The target is bL21, a protein of the large subunit of the bacterial ribosome. Its site combines a strand surface, which mixes nonpolar and polar side chains, with a neighbouring loop.

Target sequence: MFAIVKTGGKQYRVEPGLKLRVEKLAAEPGSQVELPVLLLGGEGTRVGTPFVEGAKVVAEVLAHGRGKKITISKFKAKVQYRRKKGHRQPYTEILIKEIQG

Starting minibinder, 87 residues: DRELLRLLRESRRVAERIYMYYERGDYRRKRRAVRVFRRLMDRVMRRASPQIRLAVRNTLKLVDMEMLDYVKTHVVAIEILAEEEAQ

Modelled complex:
Amino acid sequence: MFAIVKTGGKQYRVEPGLKLRVEKLAAEPGSQVELPVLLLGGEGTRVGTPFVEGAKVVAEVLAHGRGKKITISKFKAKVQYRRKKGHRQPYTEILIKEIQG
Amino acid sequence: DRELLRLLRESRRVAERIYMYYERGDYRRKRRAVRVFRRLMDRVMRRASPQIRLAVRNTLKLVDMEMLDYVKTHVVAIEILAEEEAQ
């Protein structure tokens, strides 16, 4: 069984035991969060409208961090270059514990 | 199926435009983008697996319900399914 969840404006395919980085969550390391489910698959398919009623993904927050630096384009970059700005994407690493539904 | 993935990527871009026009209050362009989106979904349906066809039908329900901020969200979910099926 797998789920497609939405968090932080992005969609992720998850299954129990998976570790992944998502957009930063407010929850503290060690706590659990529940993620809304857009779609359940594997042993049949259930699709949300927009979310699958009665379904949730339980995940443990492992850590917060910052990812690789990315180049952010600004109006100043219109001068033929992109102005480089050291921006590292905040993220939260989570462990998928269970898919309920 | 490379054509299915191409159609889905185009559909995602159109879904982005639907919501963009809706936010701007440009309802004429929003309605035009919805018509384009429906035509793309028809083409997807002709090539789709049963799992993807179900997801497309639910996405079209979101359009009918005017839940336009979730249309792109579900198209991306369908892209994920299609990419996995292609592996």

The binder's helix 3 lies along the target's loop, from Thr45 to Pro50, while helix 4 runs from that loop across the strands to the target's Arg13. All structures and binding effects here are computed, and only experiments could confirm them. Each variant is built from and compared with the best design so far, called the reference, and substitutions always refer to the binder.

Q: Would V76Y make the binder better?

A: Probably not; predicted binding looks worse. Val76, in helix 4, rests against the target's Gln11. With tyrosine there is no reliable docked structure, so it is only an inference that the compact valine suits this spot better than a large ring.

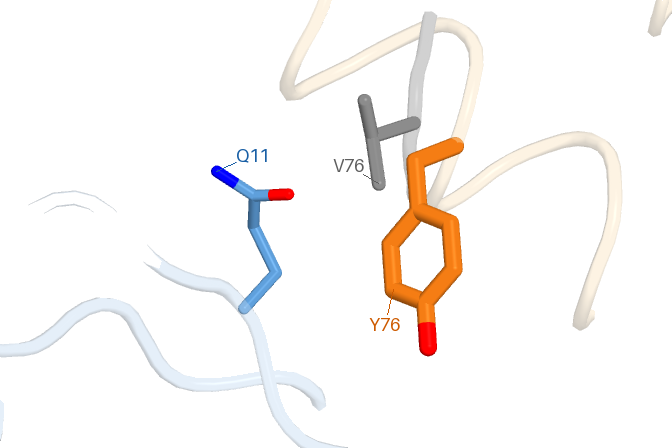
V76Y beside the target's Gln11, with the old side chain gray, the new one orange and target residues blue, as in all close-ups. Dashes in these pictures mark polar contacts in a single prediction; the text counts only contacts that most of the models share.

Q: Is L54K bad news for binding?

A: Yes, the prediction is bad news. Leu54, in helix 3, lies against the target's Thr45 and Val47, and the lysine variant cannot be placed with confidence. A charge may be a poor substitute for leucine's greasy surface here.

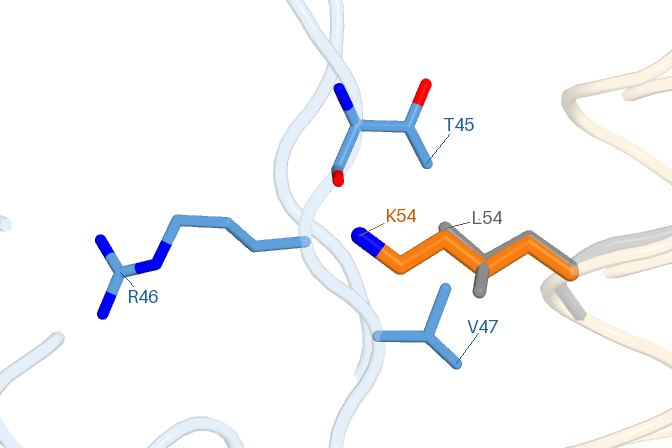
L54K laid onto the earlier pose, with the target's Thr45, Arg46 and Val47.

Q: Is Y70N an upgrade over the reference?

A: No, it is a large predicted downgrade. Tyr70, in helix 4, leans on the target's Pro50 and Phe51, both natural partners for an aromatic ring. Small, polar asparagine offers no such face, which may be why no dependable pose emerges.

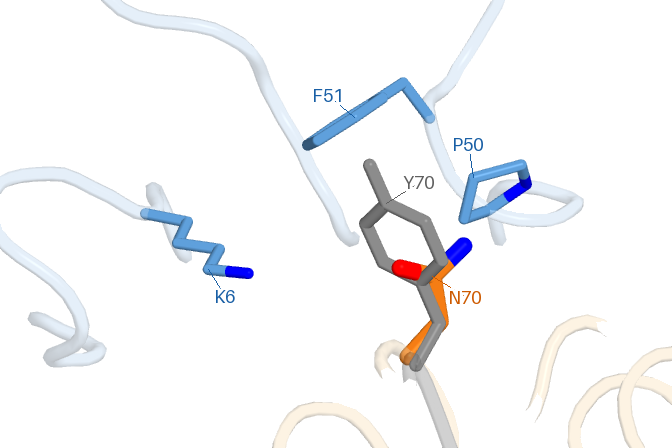
Y70N laid onto the earlier pose, with the target's Lys6, Pro50 and Phe51.

Q: Is binding lost with A55P+Y70N+I80E?

A: Yes, predicted binding declines sharply, and the placement is uncertain. In the reference, Ala55 of helix 3 touches the target's Val47, and Ile80 of helix 4 spans the target's Ile4, Gln11 and Arg13. Proline can disrupt a helix and glutamate brings charge to a partly nonpolar patch, but Y70N is already very damaging alone, so their roles are unknown.

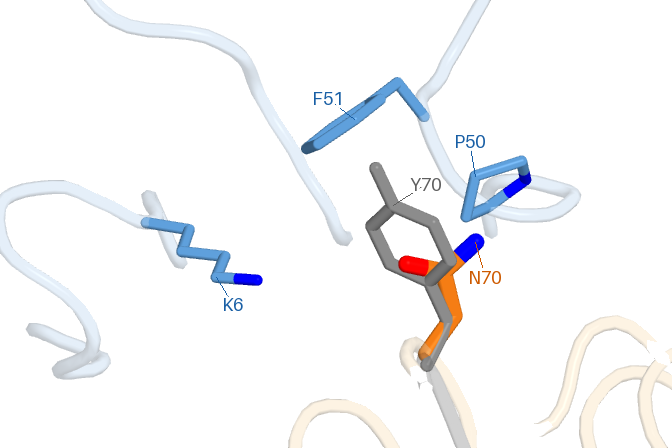
Y70N from the combined variant, laid onto the earlier pose, with the target's Lys6, Pro50 and Phe51.

Q: Does Y70R undermine what the reference does well?

A: Yes, it is predicted to undermine binding badly. Arginine is large, yet it gives no trustworthy pose in place of the tyrosine on the target's Pro50 and Phe51. Size alone seems insufficient here.

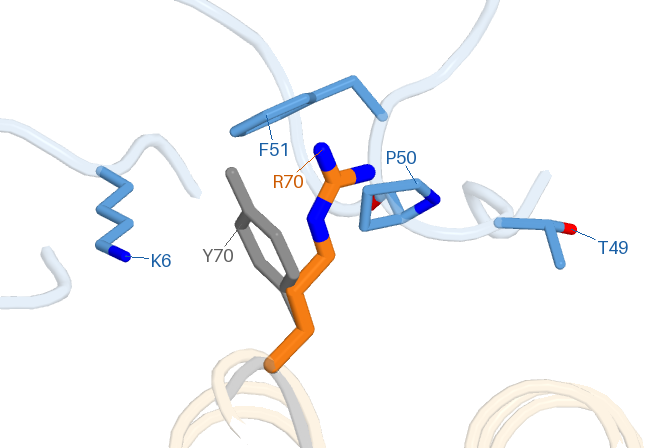
Y70R laid onto the earlier pose, with the target's Lys6, Thr49, Pro50 and Phe51.

Q: Would H74F make the binder better?

A: Probably, yes; predicted binding is far better, and this becomes the reference. His74, in helix 4, contacts the target's Leu38, Gly48 and Pro50 and hydrogen-bonds to the Pro50 backbone. Phenylalanine gives up that bond but keeps the packing and reaches the target's Val47, suggesting that this hollow prefers a nonpolar ring.

Elsewhere, the binder's Asn58 gains a hydrogen bond to the target's Gly48 backbone, and the binder's Thr73 bonds to the target's Lys6 and, through its own backbone, to Gln11. The binder's Gln51, Ala55 and Leu62 each lose some packing.

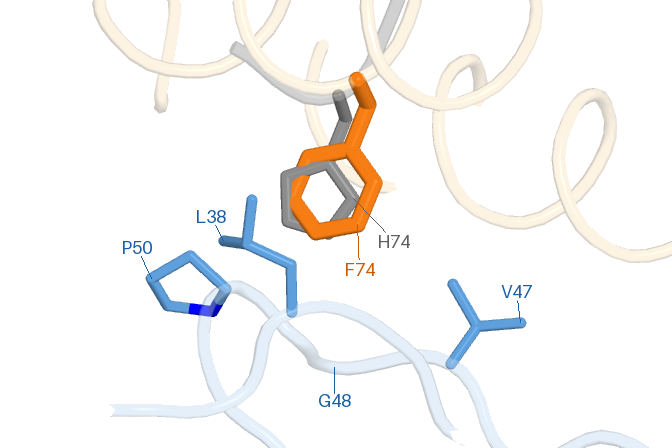
H74F among the target's Leu38, Val47, Gly48 and Pro50.

Q: May I ask whether L62Y is bad news for binding?

A: Yes, it is very bad news in the prediction. Leu62, in helix 3, sits against the target's Thr49. Tyrosine leaves the docking unresolved, perhaps because a rigid ring fits poorly beside the loop.

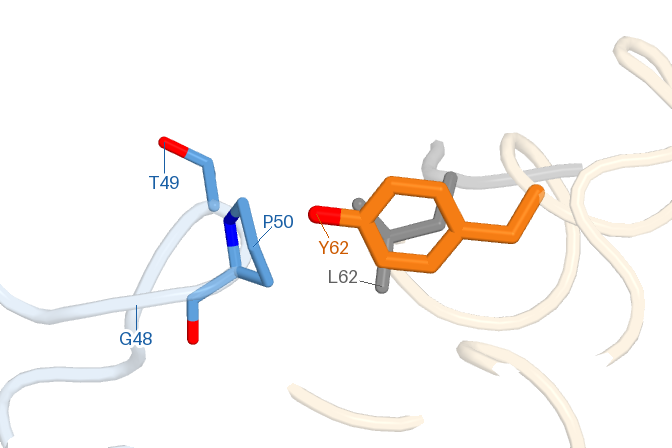
L62Y near the target's Gly48, Thr49 and Pro50.

Q: Is E84D an upgrade over the reference?

A: Yes, it is a predicted upgrade and is carried forward. Glu84, in helix 4, starts out with a salt bridge to the target's Arg13, but in the current reference it only packs there. The shorter aspartate packs and restores the bridge, presumably by placing its charge better. The binder's Gln51 also settles back against the target's Thr45.

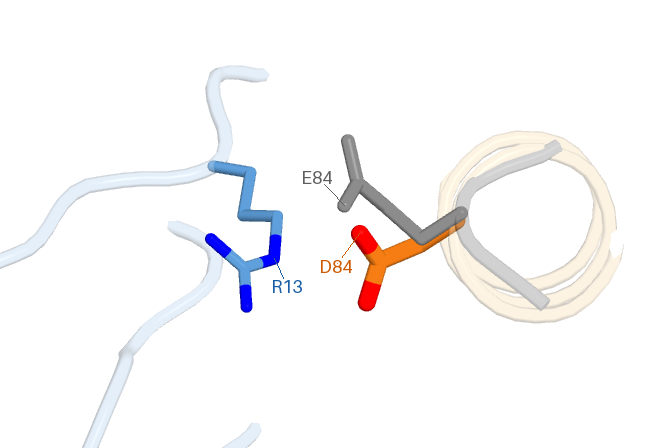
E84D beside the target's Arg13.

Q: Is binding lost with V76E?

A: Yes, predicted binding declines. Glutamate only grazes the target's Gln11, where valine sits snugly. The binder's nearby Thr73 also loses its packing on the target's Lys6 and its backbone hydrogen bond to Gln11. Together with V76Y, this suggests a preference for a small, nonpolar side chain.

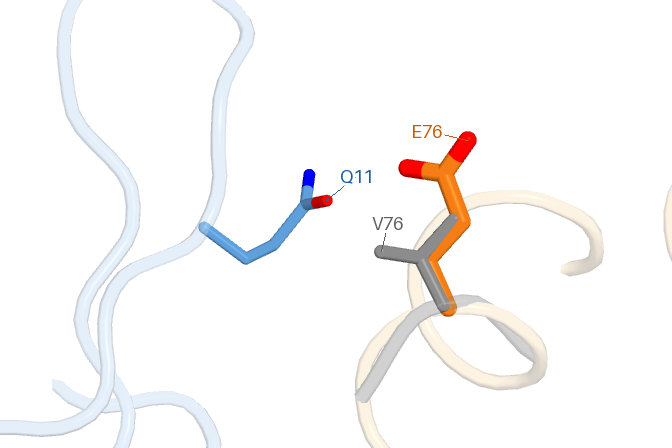
V76E beside the target's Gln11.

Q: Does A55Y undermine the reference?

A: Yes, severely, according to the prediction. Ala55 now just brushes the target's Leu39 and Val47, and tyrosine yields no credible complex. Any gap here may be too small for a ring.

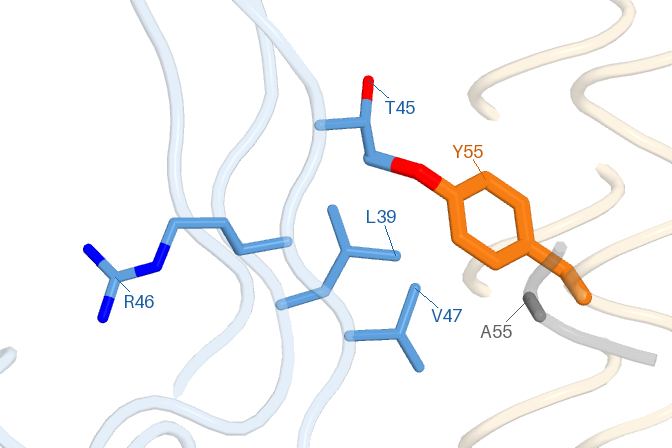
A55Y near the target's Leu39, Thr45, Arg46 and Val47.

Q: Would M67K make the binder better?

A: Probably, yes; predicted binding improves, and the substitution is kept. Met67, in the loop between helices 3 and 4, rests on the target's Pro50. Lysine trades that contact for a hydrogen bond to the target's Thr49 backbone. A flexible chain ending in an amino group plausibly suits an accessible backbone carbonyl.

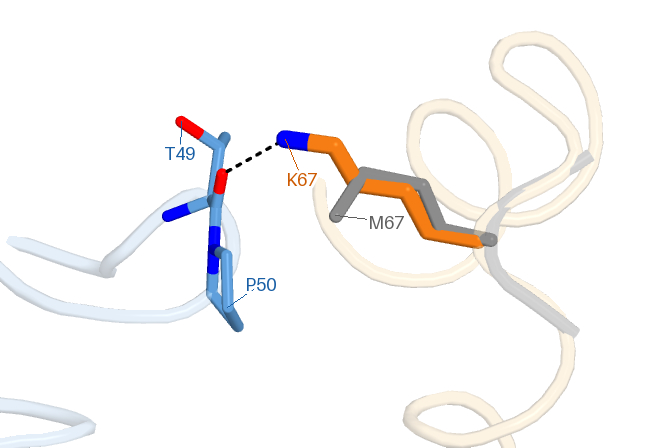
M67K beside the target's Thr49 and Pro50.

Q: Is Q51Y+K61T+F74W bad news for binding?

A: Yes, predicted binding is far worse. In helix 3, Gln51 has only glancing contacts, whereas Tyr51 packs on the target's Thr45 and hydrogen-bonds to it and to the Gly42 backbone. Lys61, in the same helix, skims the target's Thr49, while Thr61 has no lasting partner. Trp74 keeps phenylalanine's contacts and adds the target's Leu39 and a hydrogen bond to the Pro50 backbone.

These mostly richer contacts do not explain the decline, and no single substitution can be blamed.

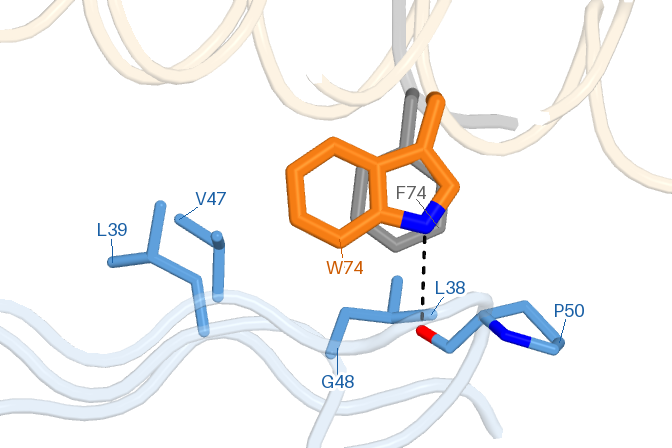
F74W among the target's Leu38, Leu39, Val47, Gly48 and Pro50.

Q: Is Y19V+A55V+D84W an upgrade over the reference?

A: Yes, it is a predicted upgrade, and all three enter the reference. Position 19, in helix 1, has no steady hold on the target before or after. Val55 packs against the target's Leu39 and Val47, which alanine scarcely reaches. Trp84 gives up the salt bridge but stays against the target's Arg13, and aromatic rings often pair well with arginine.

The binder's Gln51 gains a hydrogen bond to the target's Thr45, while the binder's Leu54 and Leu81 lose contact with the target's Val47 and Leu39, respectively. This variant cannot show which substitution earns the gain.

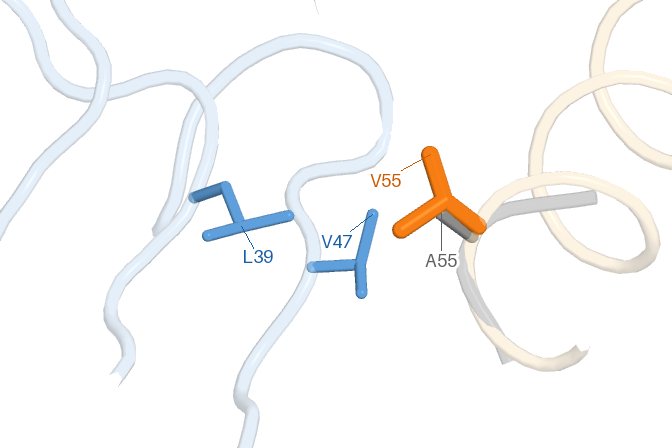
A55V beside the target's Leu39 and Val47.

Q: Is binding lost with W84E?

A: Yes, predicted binding declines. Both side chains lie against the target's Arg13, and glutamate forms no salt bridge. Tryptophan's broad face probably makes the better contact. This isolates its advantage over glutamate, though not over aspartate.

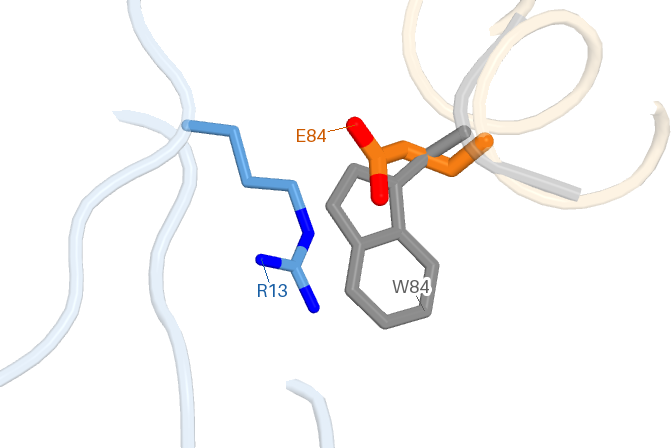
W84E beside the target's Arg13.

Q: Does L62M undermine the reference?

A: No, it keeps pace in the prediction, and leucine stays. Methionine holds the contact with the target's Thr49 and adds Pro50, while the binder's Val55 slips off the target's Leu39. A flexible nonpolar chain appears acceptable here.

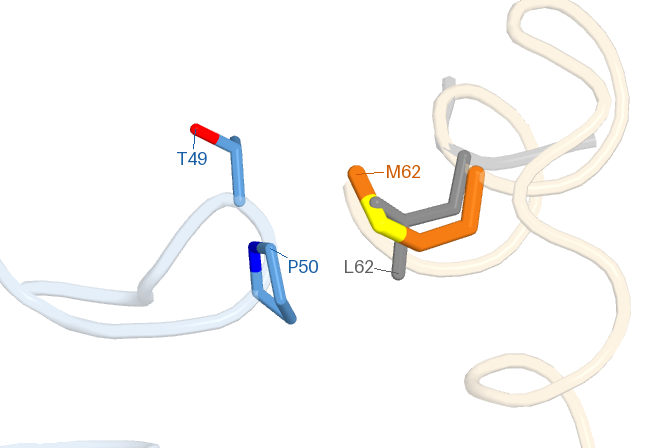
L62M beside the target's Thr49 and Pro50.

Q: Would L62F make the binder better?

A: Probably not; predicted binding looks worse. Phenylalanine still meets the target's Thr49, but the binder's Lys67 loses its hydrogen bond there, Tyr70 leaves the target's Phe51, and Thr73 stops packing on the target's Gln11. New contacts from the binder's Leu54, Ala77 and Leu81 do not compensate. As with tyrosine, a ring here seems to unsettle the fit.

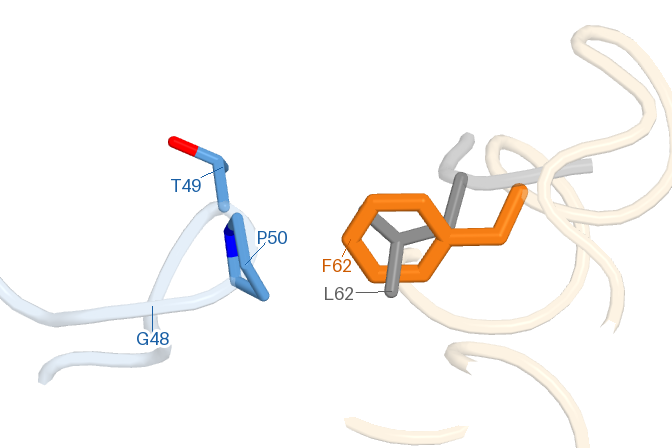
L62F near the target's Gly48, Thr49 and Pro50.

Q: May I ask whether L54M is bad news for binding?

A: No, the prediction is neither good nor bad, so the reference stands. Methionine rests on the target's Thr45 just as leucine does. Given the result with lysine, nonpolar character may matter more than exact shape.

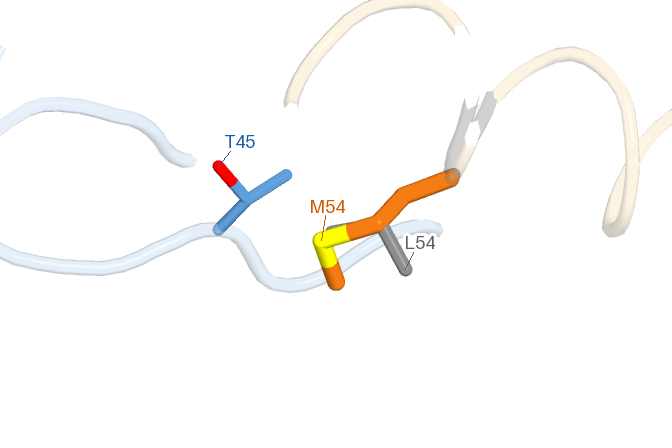
L54M beside the target's Thr45.

Q: Is Y70D an upgrade over the reference?

A: No, it is a steep predicted downgrade. The binder adopts a different pose, in which Asp70 meets the target's Phe2 and forms a salt bridge with Arg13, abandoning Pro50 and Phe51. As with asparagine and arginine, losing the ring appears to remove an anchor.

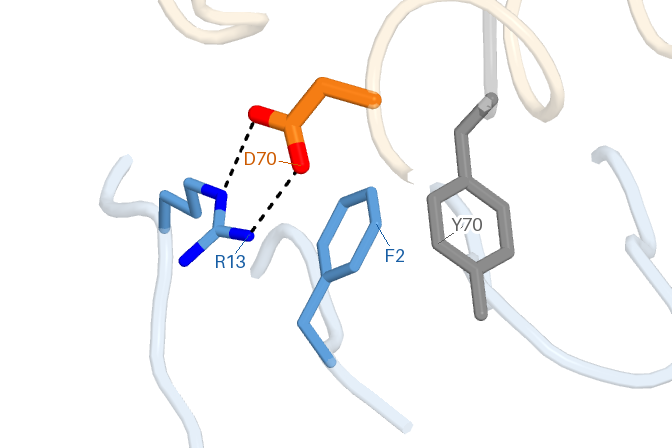
Y70D with the old binder laid onto the new pose, near the target's Phe2 and Arg13.

Q: Is binding lost with L62I?

A: No, predicted binding is preserved, and the reference is unchanged. Like methionine, isoleucine touches the target's Pro50 as well as Thr49, with no clear benefit. Medium-sized, nonaromatic, greasy side chains seem interchangeable here.

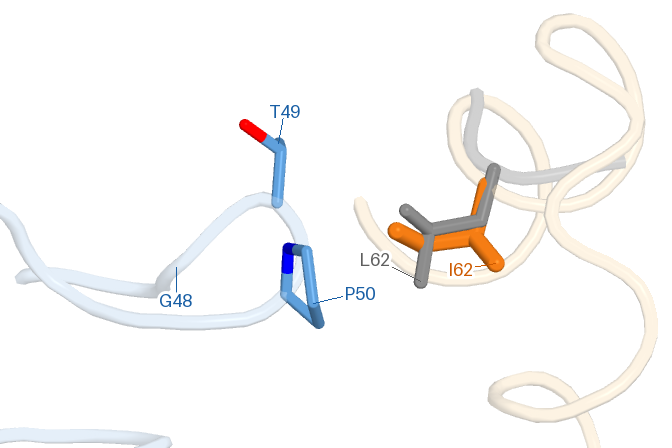
L62I near the target's Gly48, Thr49 and Pro50.

The best design overall carries Y19V+A55V+M67K+H74F+E84W. It is predicted to bind far better than the start, with a confidently modelled interface.

Final sequence: DRELLRLLRESRRVAERIVMYYERGDYRRKRRAVRVFRRLMDRVMRRASPQIRLVVRNTLKLVDMEKLDYVKTFVVAIEILAEWEAQ

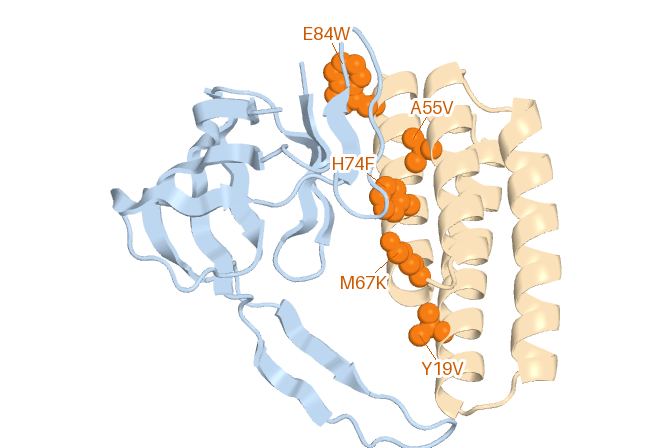
The final complex, with the target pale blue, the binder pale orange and side chains that differ from the start as orange spheres.

The predictions favor a binder that grips this target with aromatic rings on helix 4: Tyr70 on the target's Pro50 and Phe51, Phe74 on its Leu38, Val47 and Pro50, and Trp84 on its Arg13. Aspartate also outperforms glutamate at position 84. Compact Val76 suits the target's Gln11, and the binder's Ala77, Ile80 and Leu81 cover the target's Ile4, although none of those three is tested alone.

Along the target's loop, the predictions favor medium-sized nonpolar side chains at binder positions 54 and 62, and a small one, alanine or valine, at 55. Hydrogen bonds complete the modelled interface: the binder's Gln51 to the target's Thr45, Asn58 and Lys67 to the loop backbone, and Thr73 to the target's Lys6 and Gln11.

They argue against aromatic rings at binder positions 55, 62 and 76, lysine at 54, glutamate at 76 and 84, and above all against trading Tyr70 for a polar or charged side chain that lacks its ring.